Side-chain swaps in a minibinder against a Methanobrevibacter Ig-like domain repeat protein

Target, an Ig-like domain repeat protein from Methanobrevibacter: MSSNVITVISKIVENSDLVKYYRNDSQYVVRLVNDDGSYAGAGETVTFNINGVFYERTTNESGYAKLNINLQPGDYIITADYGGCKVSNNITVKSVLSANDLTMSYKDGSTFNANLVDGQGNPLANAVITFNINGVFYNRSTNSSGVAKLNINLMSGKYIITSSYNDCNIANTIQIN

Starting binder: YDDVSGMSPAARLRREMAQLALQVREYKRQGVPPENKANLLRVLKEYGKVSAEARRLYREFAA

Backbone model:
Amino acid sequence: MSSNVITVISKIVENSDLVKYYRNDSQYVVRLVNDDGSYAGAGETVTFNINGVFYERTTNESGYAKLNINLQPGDYIITADYGGCKVSNNITVKSVLSANDLTMSYKDGSTFNANLVDGQGNPLANAVITFNINGVFYNRSTNSSGVAKLNINLMSGKYIITSSYNDCNIANTIQIN
Amino acid sequence: YDDVSGMSPAARLRREMAQLALQVREYKRQGVPPENKANLLRVLKEYGKVSAEARRLYREFAA
């Protein structure tokens, strides 16, 4: 078959959004394509920019360049640059530690609950969570479902509670009516 | 990393200060009820005996 096709080929391909847990080893990955449409070999330099910081990585023999994401929990935009060609993706770093805000009545027996998972999202049992509310620190261990609980016996009002596991810290609101 | 009972006093203070700093930041962002402001300032003053960061947070939060 004789035909003329002009295709504009992006030099950066196979990139996608990344959702990962804080401190796991998931990577943002791109692959490079040469001008002739073949995949790049080893040693090509890609510049990543995320959270205002630049990182250089080189491709492996299959043309993949990869960046470990070790940022605090949050939403980020990463940009990869190769030879002036740029692509962008969303990076979501999820905390391993999470909790819902609590609304309760004074002395109703409610607990504040914190959930803890490992780097794969499985419940992490028998880990110590440190809570701080009203200036006092409390230690509670997670159960088999990864939940640590703190009974709330404060006067009516609005409080900020913090929960901590390793270097992960979260804050929540407790409203006591 | 998960057993605070075996943690050194310095490491425990560092983790406690991280939680207090986050608490100050959230109260400032959301607004602080007067009674909670007074209580947290009292706590920060006590920590200020052993922590320069607590003294800084106290001044920041009191303003």

All structures and all effects of sequence changes were computed predictions, not measurements.

1. The first variant swapped N to I at position 36, in the binder's second helix, where asparagine had touched target Y159 and hydrogen-bonded to the K158 backbone. The swap enhanced predicted affinity, and this variant replaced the starting binder as the reference for comparison. I36 gave up the hydrogen bond but stayed against Y159, whose ring may have suited a nonpolar neighbor.

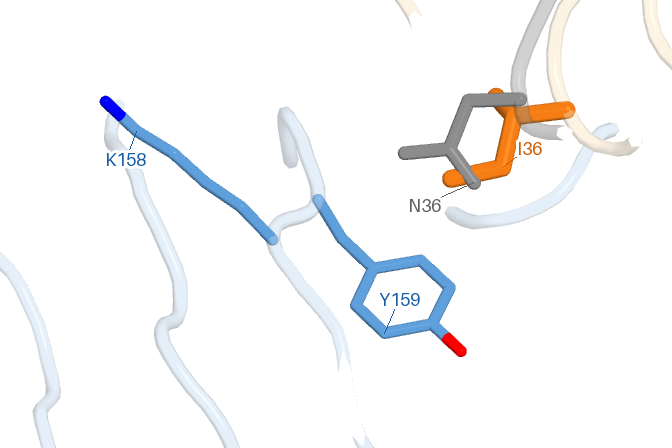
N to I at position 36, with the old side chain gray, the new one orange, and target K158 and Y159 blue. These views use one predicted model apiece and draw its polar contacts as dashes; the text follows the consensus of the predictions, so the two can differ.

2. Swapping Q to R at position 19, in the first helix, replaced a glutamine that hydrogen-bonded to target T130 and T162 and lay against F137 and S164. Carrying it, the binder was predicted to be far weaker than the reference. It could not be placed reliably on the target, perhaps because the long, charged arginine could not reproduce the amide's bonding.

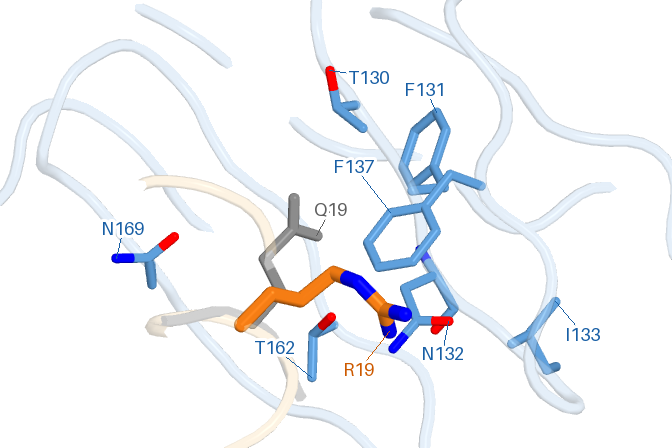
Q to R at position 19, overlaid on the earlier pose near target T130, F137 and T162.

3. Next came R to E at position 15, where the first-helix arginine had rested against target S164. Predicted binding was sharply down. No dependable complex emerged, so contacts could not explain the loss, though the reversed charge and shorter reach were both plausible causes.

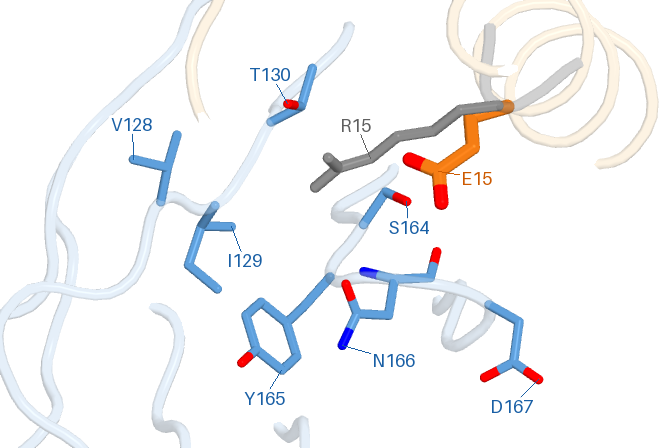
R to E at position 15, near target S164, N166 and D167.

4. This variant combined Q to H at position 30 with I to T at position 36. The glutamine had hydrogen-bonded to target K158, and the isoleucine had touched Y159. Relative to the reference, the pair seemed to disfavor the modelled complex. H30 lay against target I160 and T173 without the hydrogen bond, while T36 only grazed K158. Either lost contact could have been responsible.

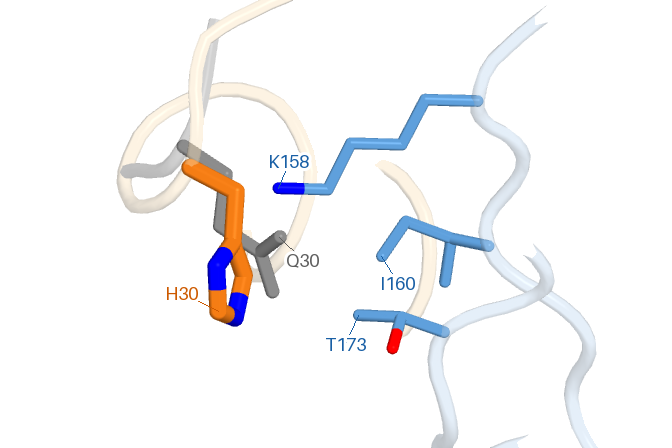
Q to H at position 30, with target K158, I160 and T173.

5. Swapping N to R at position 39 changed a second-helix residue that hydrogen-bonded to the backbone of target N134. Predicted affinity was improved, and R39 joined I36 in the reference. The arginine leaned against N134 in place of that bond. Its longer chain may have fitted this target loop better, although the contacts offered no clear explanation.

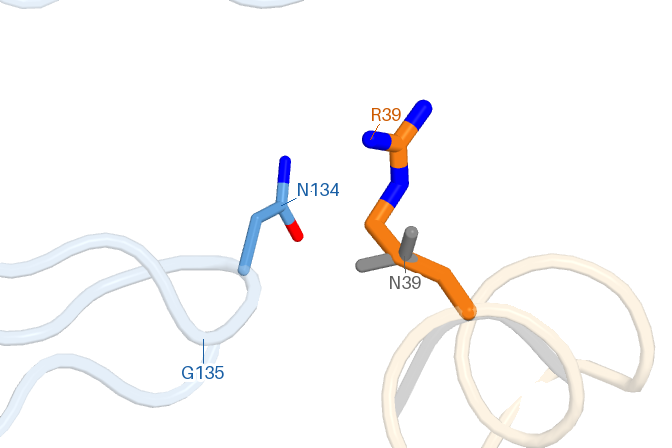
N to R at position 39, with target N134 and G135.

6. L to F at position 20 came with E to R at position 35. The first-helix leucine had touched target F137, while the second-helix glutamate had no lasting target partner. The variant was predicted to bind better and became the reference. F20 stayed against F137, possibly benefiting from ring-to-ring contact, and R35 hydrogen-bonded to target Y159 and the S156 backbone. Binder R39 also gained a bond to the target's N134 backbone. Neither swap could be credited separately.

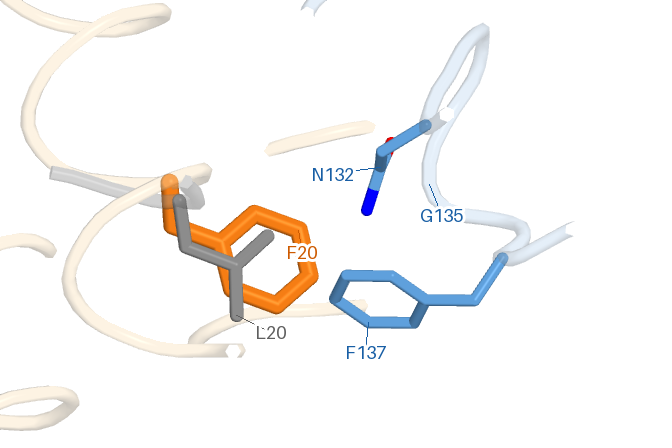
L to F at position 20, with target N132, G135 and F137.

7. F to L at position 20 was paired with L to S at position 22, both in the first helix. F20 had touched target F137, and L22 had nestled among target T162, N169, I170 and A171. The swaps greatly reduced predicted affinity. L20 still reached F137, but S22 offered only a hydrogen bond to N169. Losing leucine's broad coverage of these strands was a likely cause, though the reversal at position 20 may have contributed.

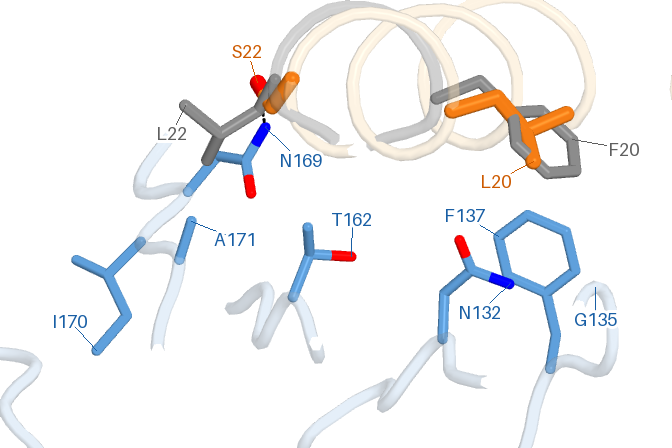
L to S at position 22 and F to L at position 20, with target F137, T162, N169, I170 and A171.

8. A lone swap, F to H at position 20, changed the ring lying against target F137. With histidine there, the binder was expected to be much weaker than the reference. H20 kept that contact and even added a hydrogen bond to target N132. The site probably preferred a nonpolar group, since taking a polar ring out of water can cost more than a new hydrogen bond repays.

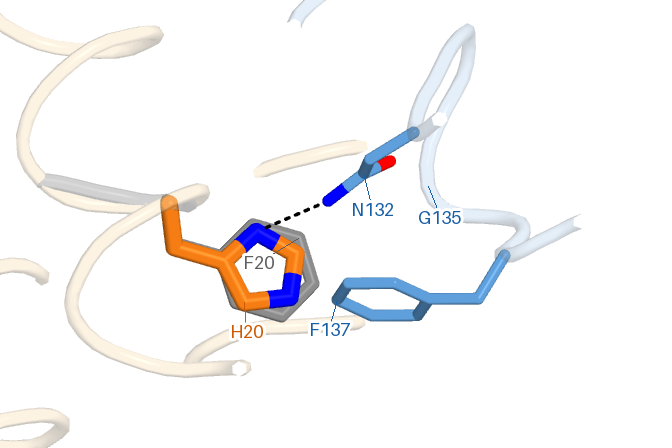
F to H at position 20, with target N132, G135 and F137.

9. Swapping Q to T at position 23 shortened a first-helix residue that touched target I160 and hydrogen-bonded to T162 and to the side chain and backbone of N132. Computed binding was down. T23 kept the side-chain bonds and the I160 contact but missed the backbone, suggesting that reach mattered. Binder F20 also slipped from target F137 to G135, and binder R35 lost its bond to target S156.

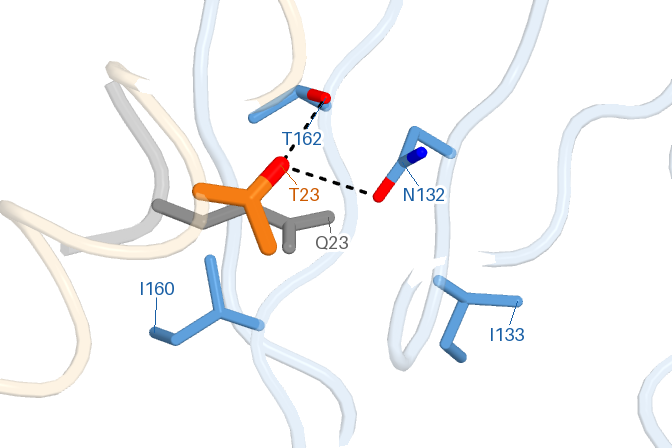
Q to T at position 23, with target N132, I160 and T162.

10. L to N at position 22 accompanied Y to W at position 27. The leucine had covered target T162 and N169 through A171, while the first-helix tyrosine had lain against Y159 and I160 and bonded to the I160 backbone. Compared with the reference, the pair was predicted to strongly disfavor complex formation. The binder's placement became uncertain. Polarity at 22 or a bulkier ring without a hydroxyl at 27 could have spoiled the fit.

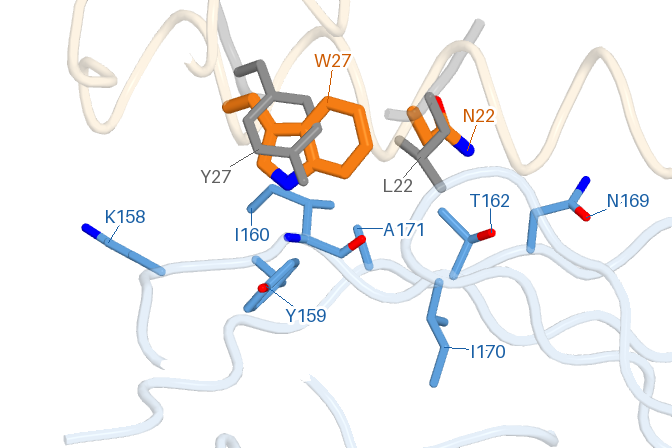
L to N at position 22 and Y to W at position 27, overlaid on the earlier pose near target Y159, I160, T162 and I170.

11. Swapping D to E at position 2 lengthened a binder loop residue with no persistent target contact. Predicted affinity was essentially unaltered, and the reference kept D2. The glutamate found no partner either, as was reasonable for a charge-preserving change away from the interface.

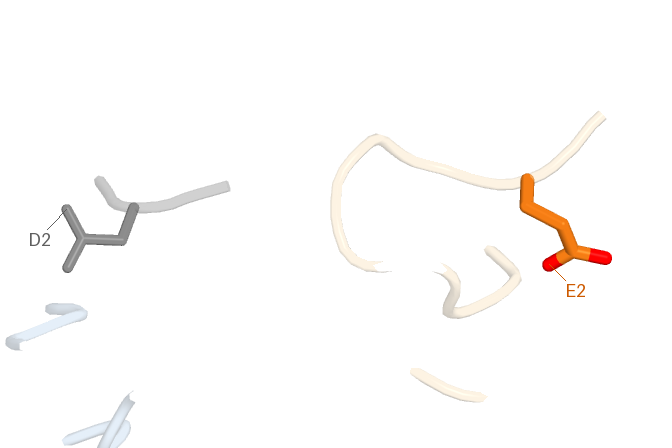
D to E at position 2, with the old binder overlaid on the new pose and no target residue close enough to draw.

12. Swapping I to Q at position 36 replaced the isoleucine beside target Y159. The variant was predicted to bind about equally, so I36 stayed. Q36 touched target K158 and Y159 and bonded to the K158 backbone, while hydrogen bonds elsewhere rearranged. Position 36 therefore did not seem to require a nonpolar residue: glutamine, longer than the original asparagine, may have combined packing and bonding more comfortably.

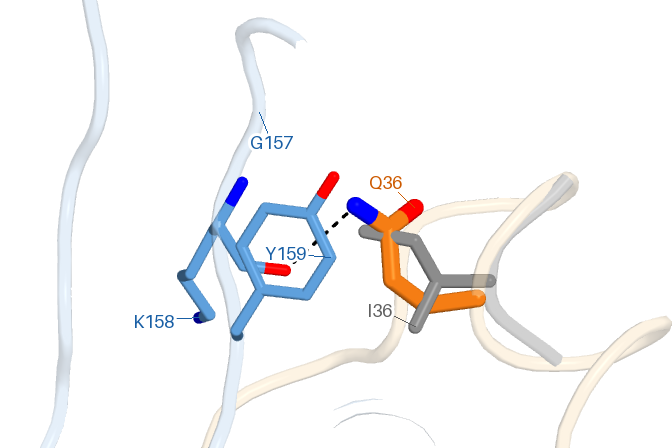
I to Q at position 36, with target G157, K158 and Y159.

13. R to E at position 15 recurred, now in a reference whose arginine rested on target N166. The swap reduced predicted affinity. E15 merely brushed target S164, N166, D167 and N169, and binder Q19 lost its bonds to the target backbone at T130 and T162. Repulsion from D167 or the loss of arginine's reach may have unsettled this part of the helix.

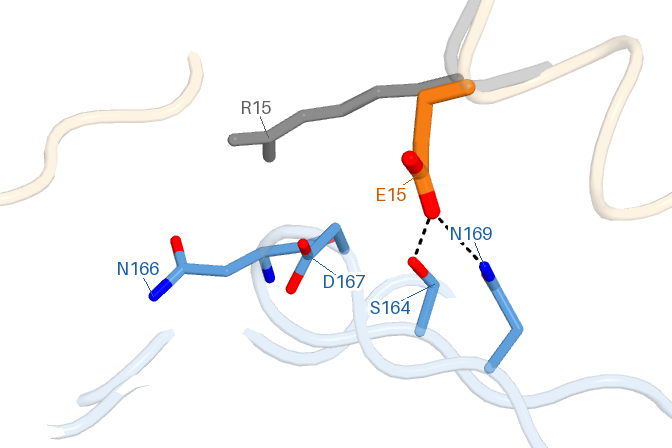
R to E at position 15, with target S164, N166, D167 and N169.

14. Swapping E to Y at position 26 put a ring where the first-helix glutamate had touched target I160. Carrying it, the binder was modelled as weaker than the reference. Y26 reached target A171 as well as I160, but binder Q23 lost a hydrogen bond to target N132, as did binder Q30 to target K158. The added bulk may have displaced these neighbors.

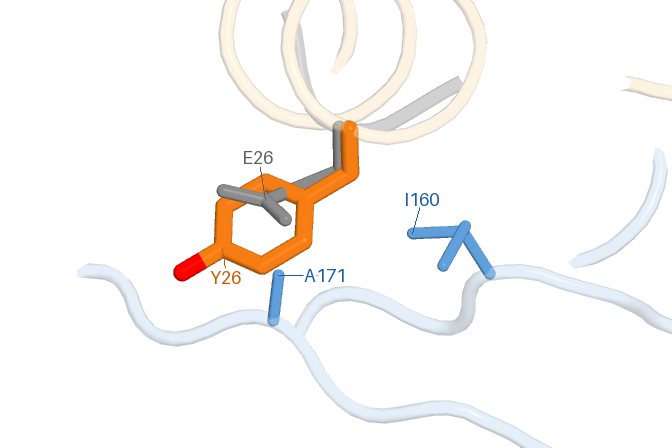
E to Y at position 26, with target I160 and A171.

15. Swapping Q to F at position 19 replaced the amide that bonded to the target backbone at T130 and T162. The prediction was that binding fell steeply. No trustworthy bound arrangement was found. Phenylalanine's side chain could not form those bonds, and together with the arginine result this suggested a need for glutamine's particular size and bonding pattern.

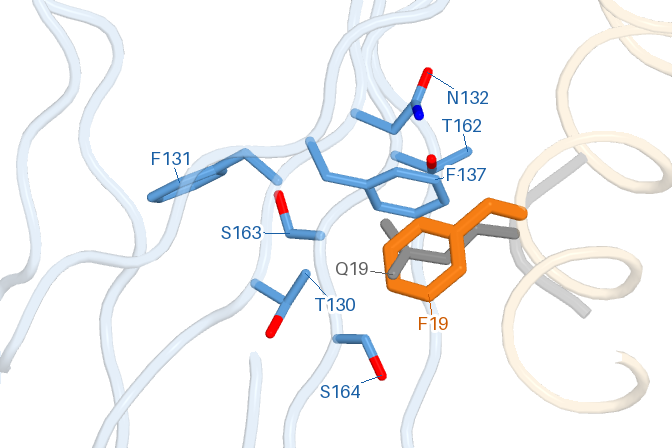
Q to F at position 19, with target T130, F137, T162 and S164.

16. F to H at position 20 was combined with I to N at position 36, replacing residues that touched target F137 and Y159, respectively. Against the reference, the swaps seemed to strongly disfavor the computed complex. H20 touched target G135 and F137, while N36 left Y159 and bonded to target N134 and the K158 backbone. Binder Q19 and R35 lost their bonds to the target backbone. Histidine alone had been very costly, so asparagine's share was unclear.

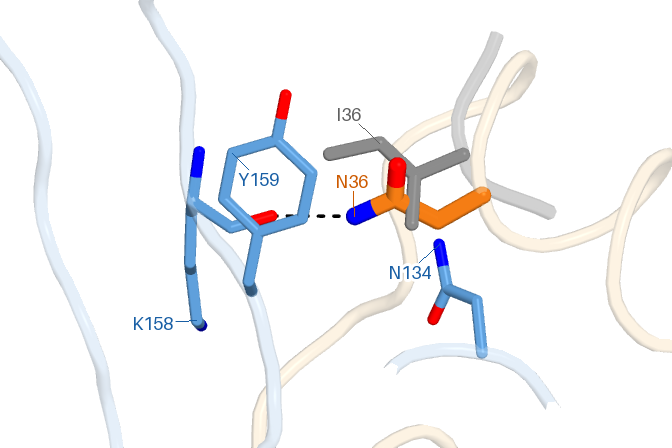
I to N at position 36, with target N134, K158 and Y159.

17. L to F at position 22 came with Q to T at position 30. The leucine had sat against target T162 and N169 through A171, and the glutamine had bonded to K158. Predicted affinity was severely compromised. F22 kept leucine's partners, whereas T30 lost the bond and only skimmed target I160. The ring may have fitted poorly, or threonine may have been too short; the pairing left this unresolved.

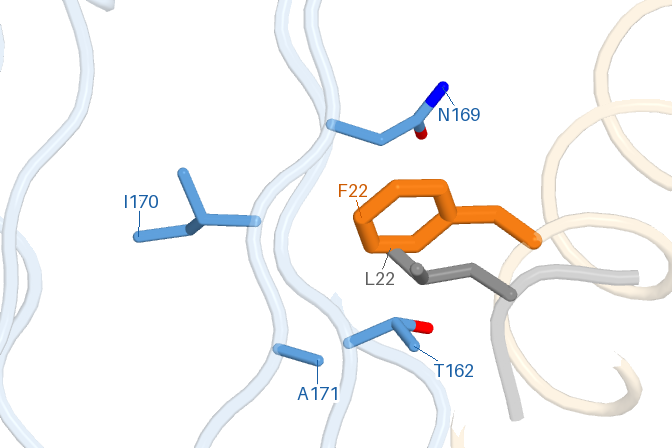
L to F at position 22, with target T162, N169, I170 and A171.

18. R to S at position 15 and E to K at position 16 changed first-helix neighbors that touched target N166 and F137, respectively. The variant was expected to bind worse. K16 still met F137, but S15 made only glancing contact with target S164. Binder Q19 lost its bonds to the target backbone, as it had with glutamate at 15, hinting that arginine helped hold it in place, though the lysine could also have mattered.

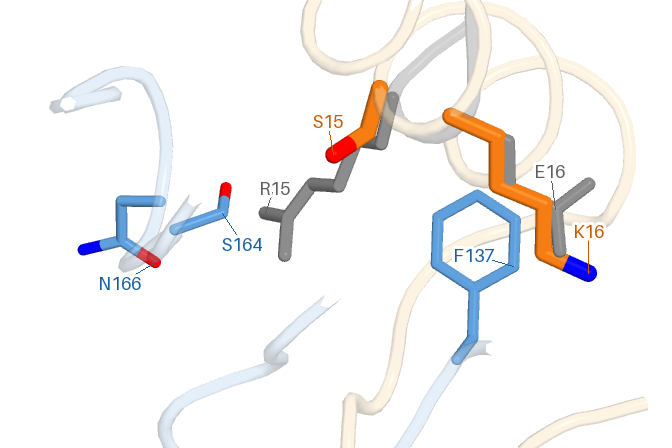
R to S at position 15 and E to K at position 16, with target F137, S164 and N166.

19. D to Q at position 2 accompanied L to P at position 22. The aspartate had no regular target partner, while the leucine had covered target T162 and N169 through A171. Together the swaps drastically reduced predicted affinity. The binder had no well-defined position on the target. Proline was the likelier cause, since it tends to disrupt helices and lacks leucine's reach, but it was not tested alone.

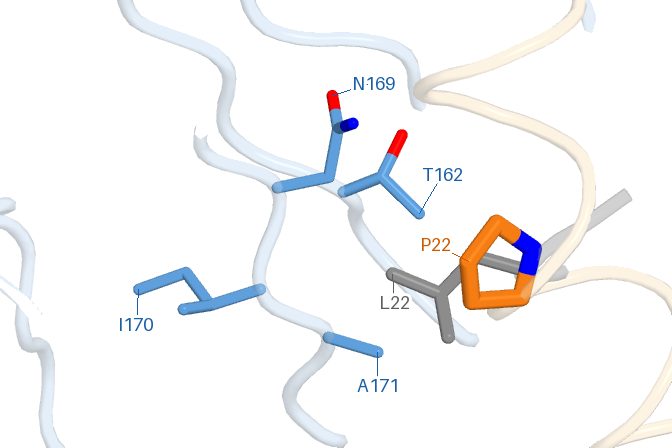
L to P at position 22, overlaid on the earlier pose near target T162, N169, I170 and A171.

The best design overall was variant 6, which was predicted to bind far better than the start, with a confidently modelled interface. It carried L to F at position 20, E to R at position 35, N to I at position 36 and N to R at position 39.

Final binder: YDDVSGMSPAARLRREMAQFALQVREYKRQGVPPRIKARLLRVLKEYGKVSAEARRLYREFAA

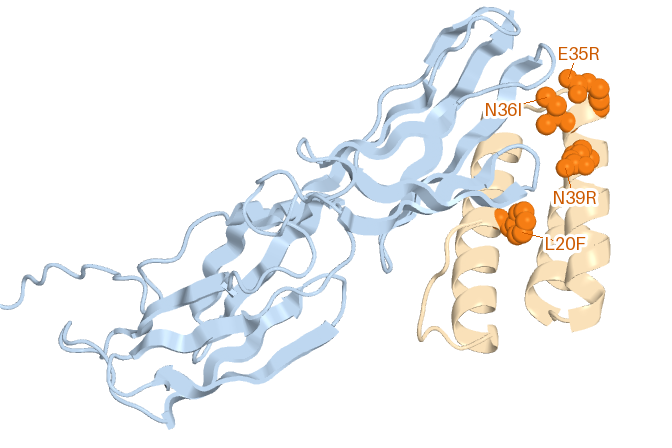
The final complex, with the target pale blue, the binder pale orange, and side chains that differ from the start as orange spheres.

The predictions favored a first helix that combined well-placed amides with nonpolar packing. Binder Q19 reached the target backbone at T130 and T162, and binder Q23 reached it at N132. Position 20 favored a nonpolar side chain against target F137, and position 15 favored arginine near target N166. Leucine at 22, tyrosine at 27 and glutamine at 30 also appeared worth keeping, although they were changed only in paired swaps.

The second helix offered room for predicted gains: isoleucine or glutamine at 36 against target Y159, arginine at 39 beside target N134, and possibly arginine at 35 reaching target S156 and Y159.

The predictions argued against arginine or phenylalanine at 19, histidine at 20, glutamate at 15, threonine at 23, tyrosine at 26 and, less certainly, polar, aromatic or helix-breaking residues at 22. They favored preserving the existing hydrogen bonds and nonpolar fit of the first helix over adding contacts at their expense.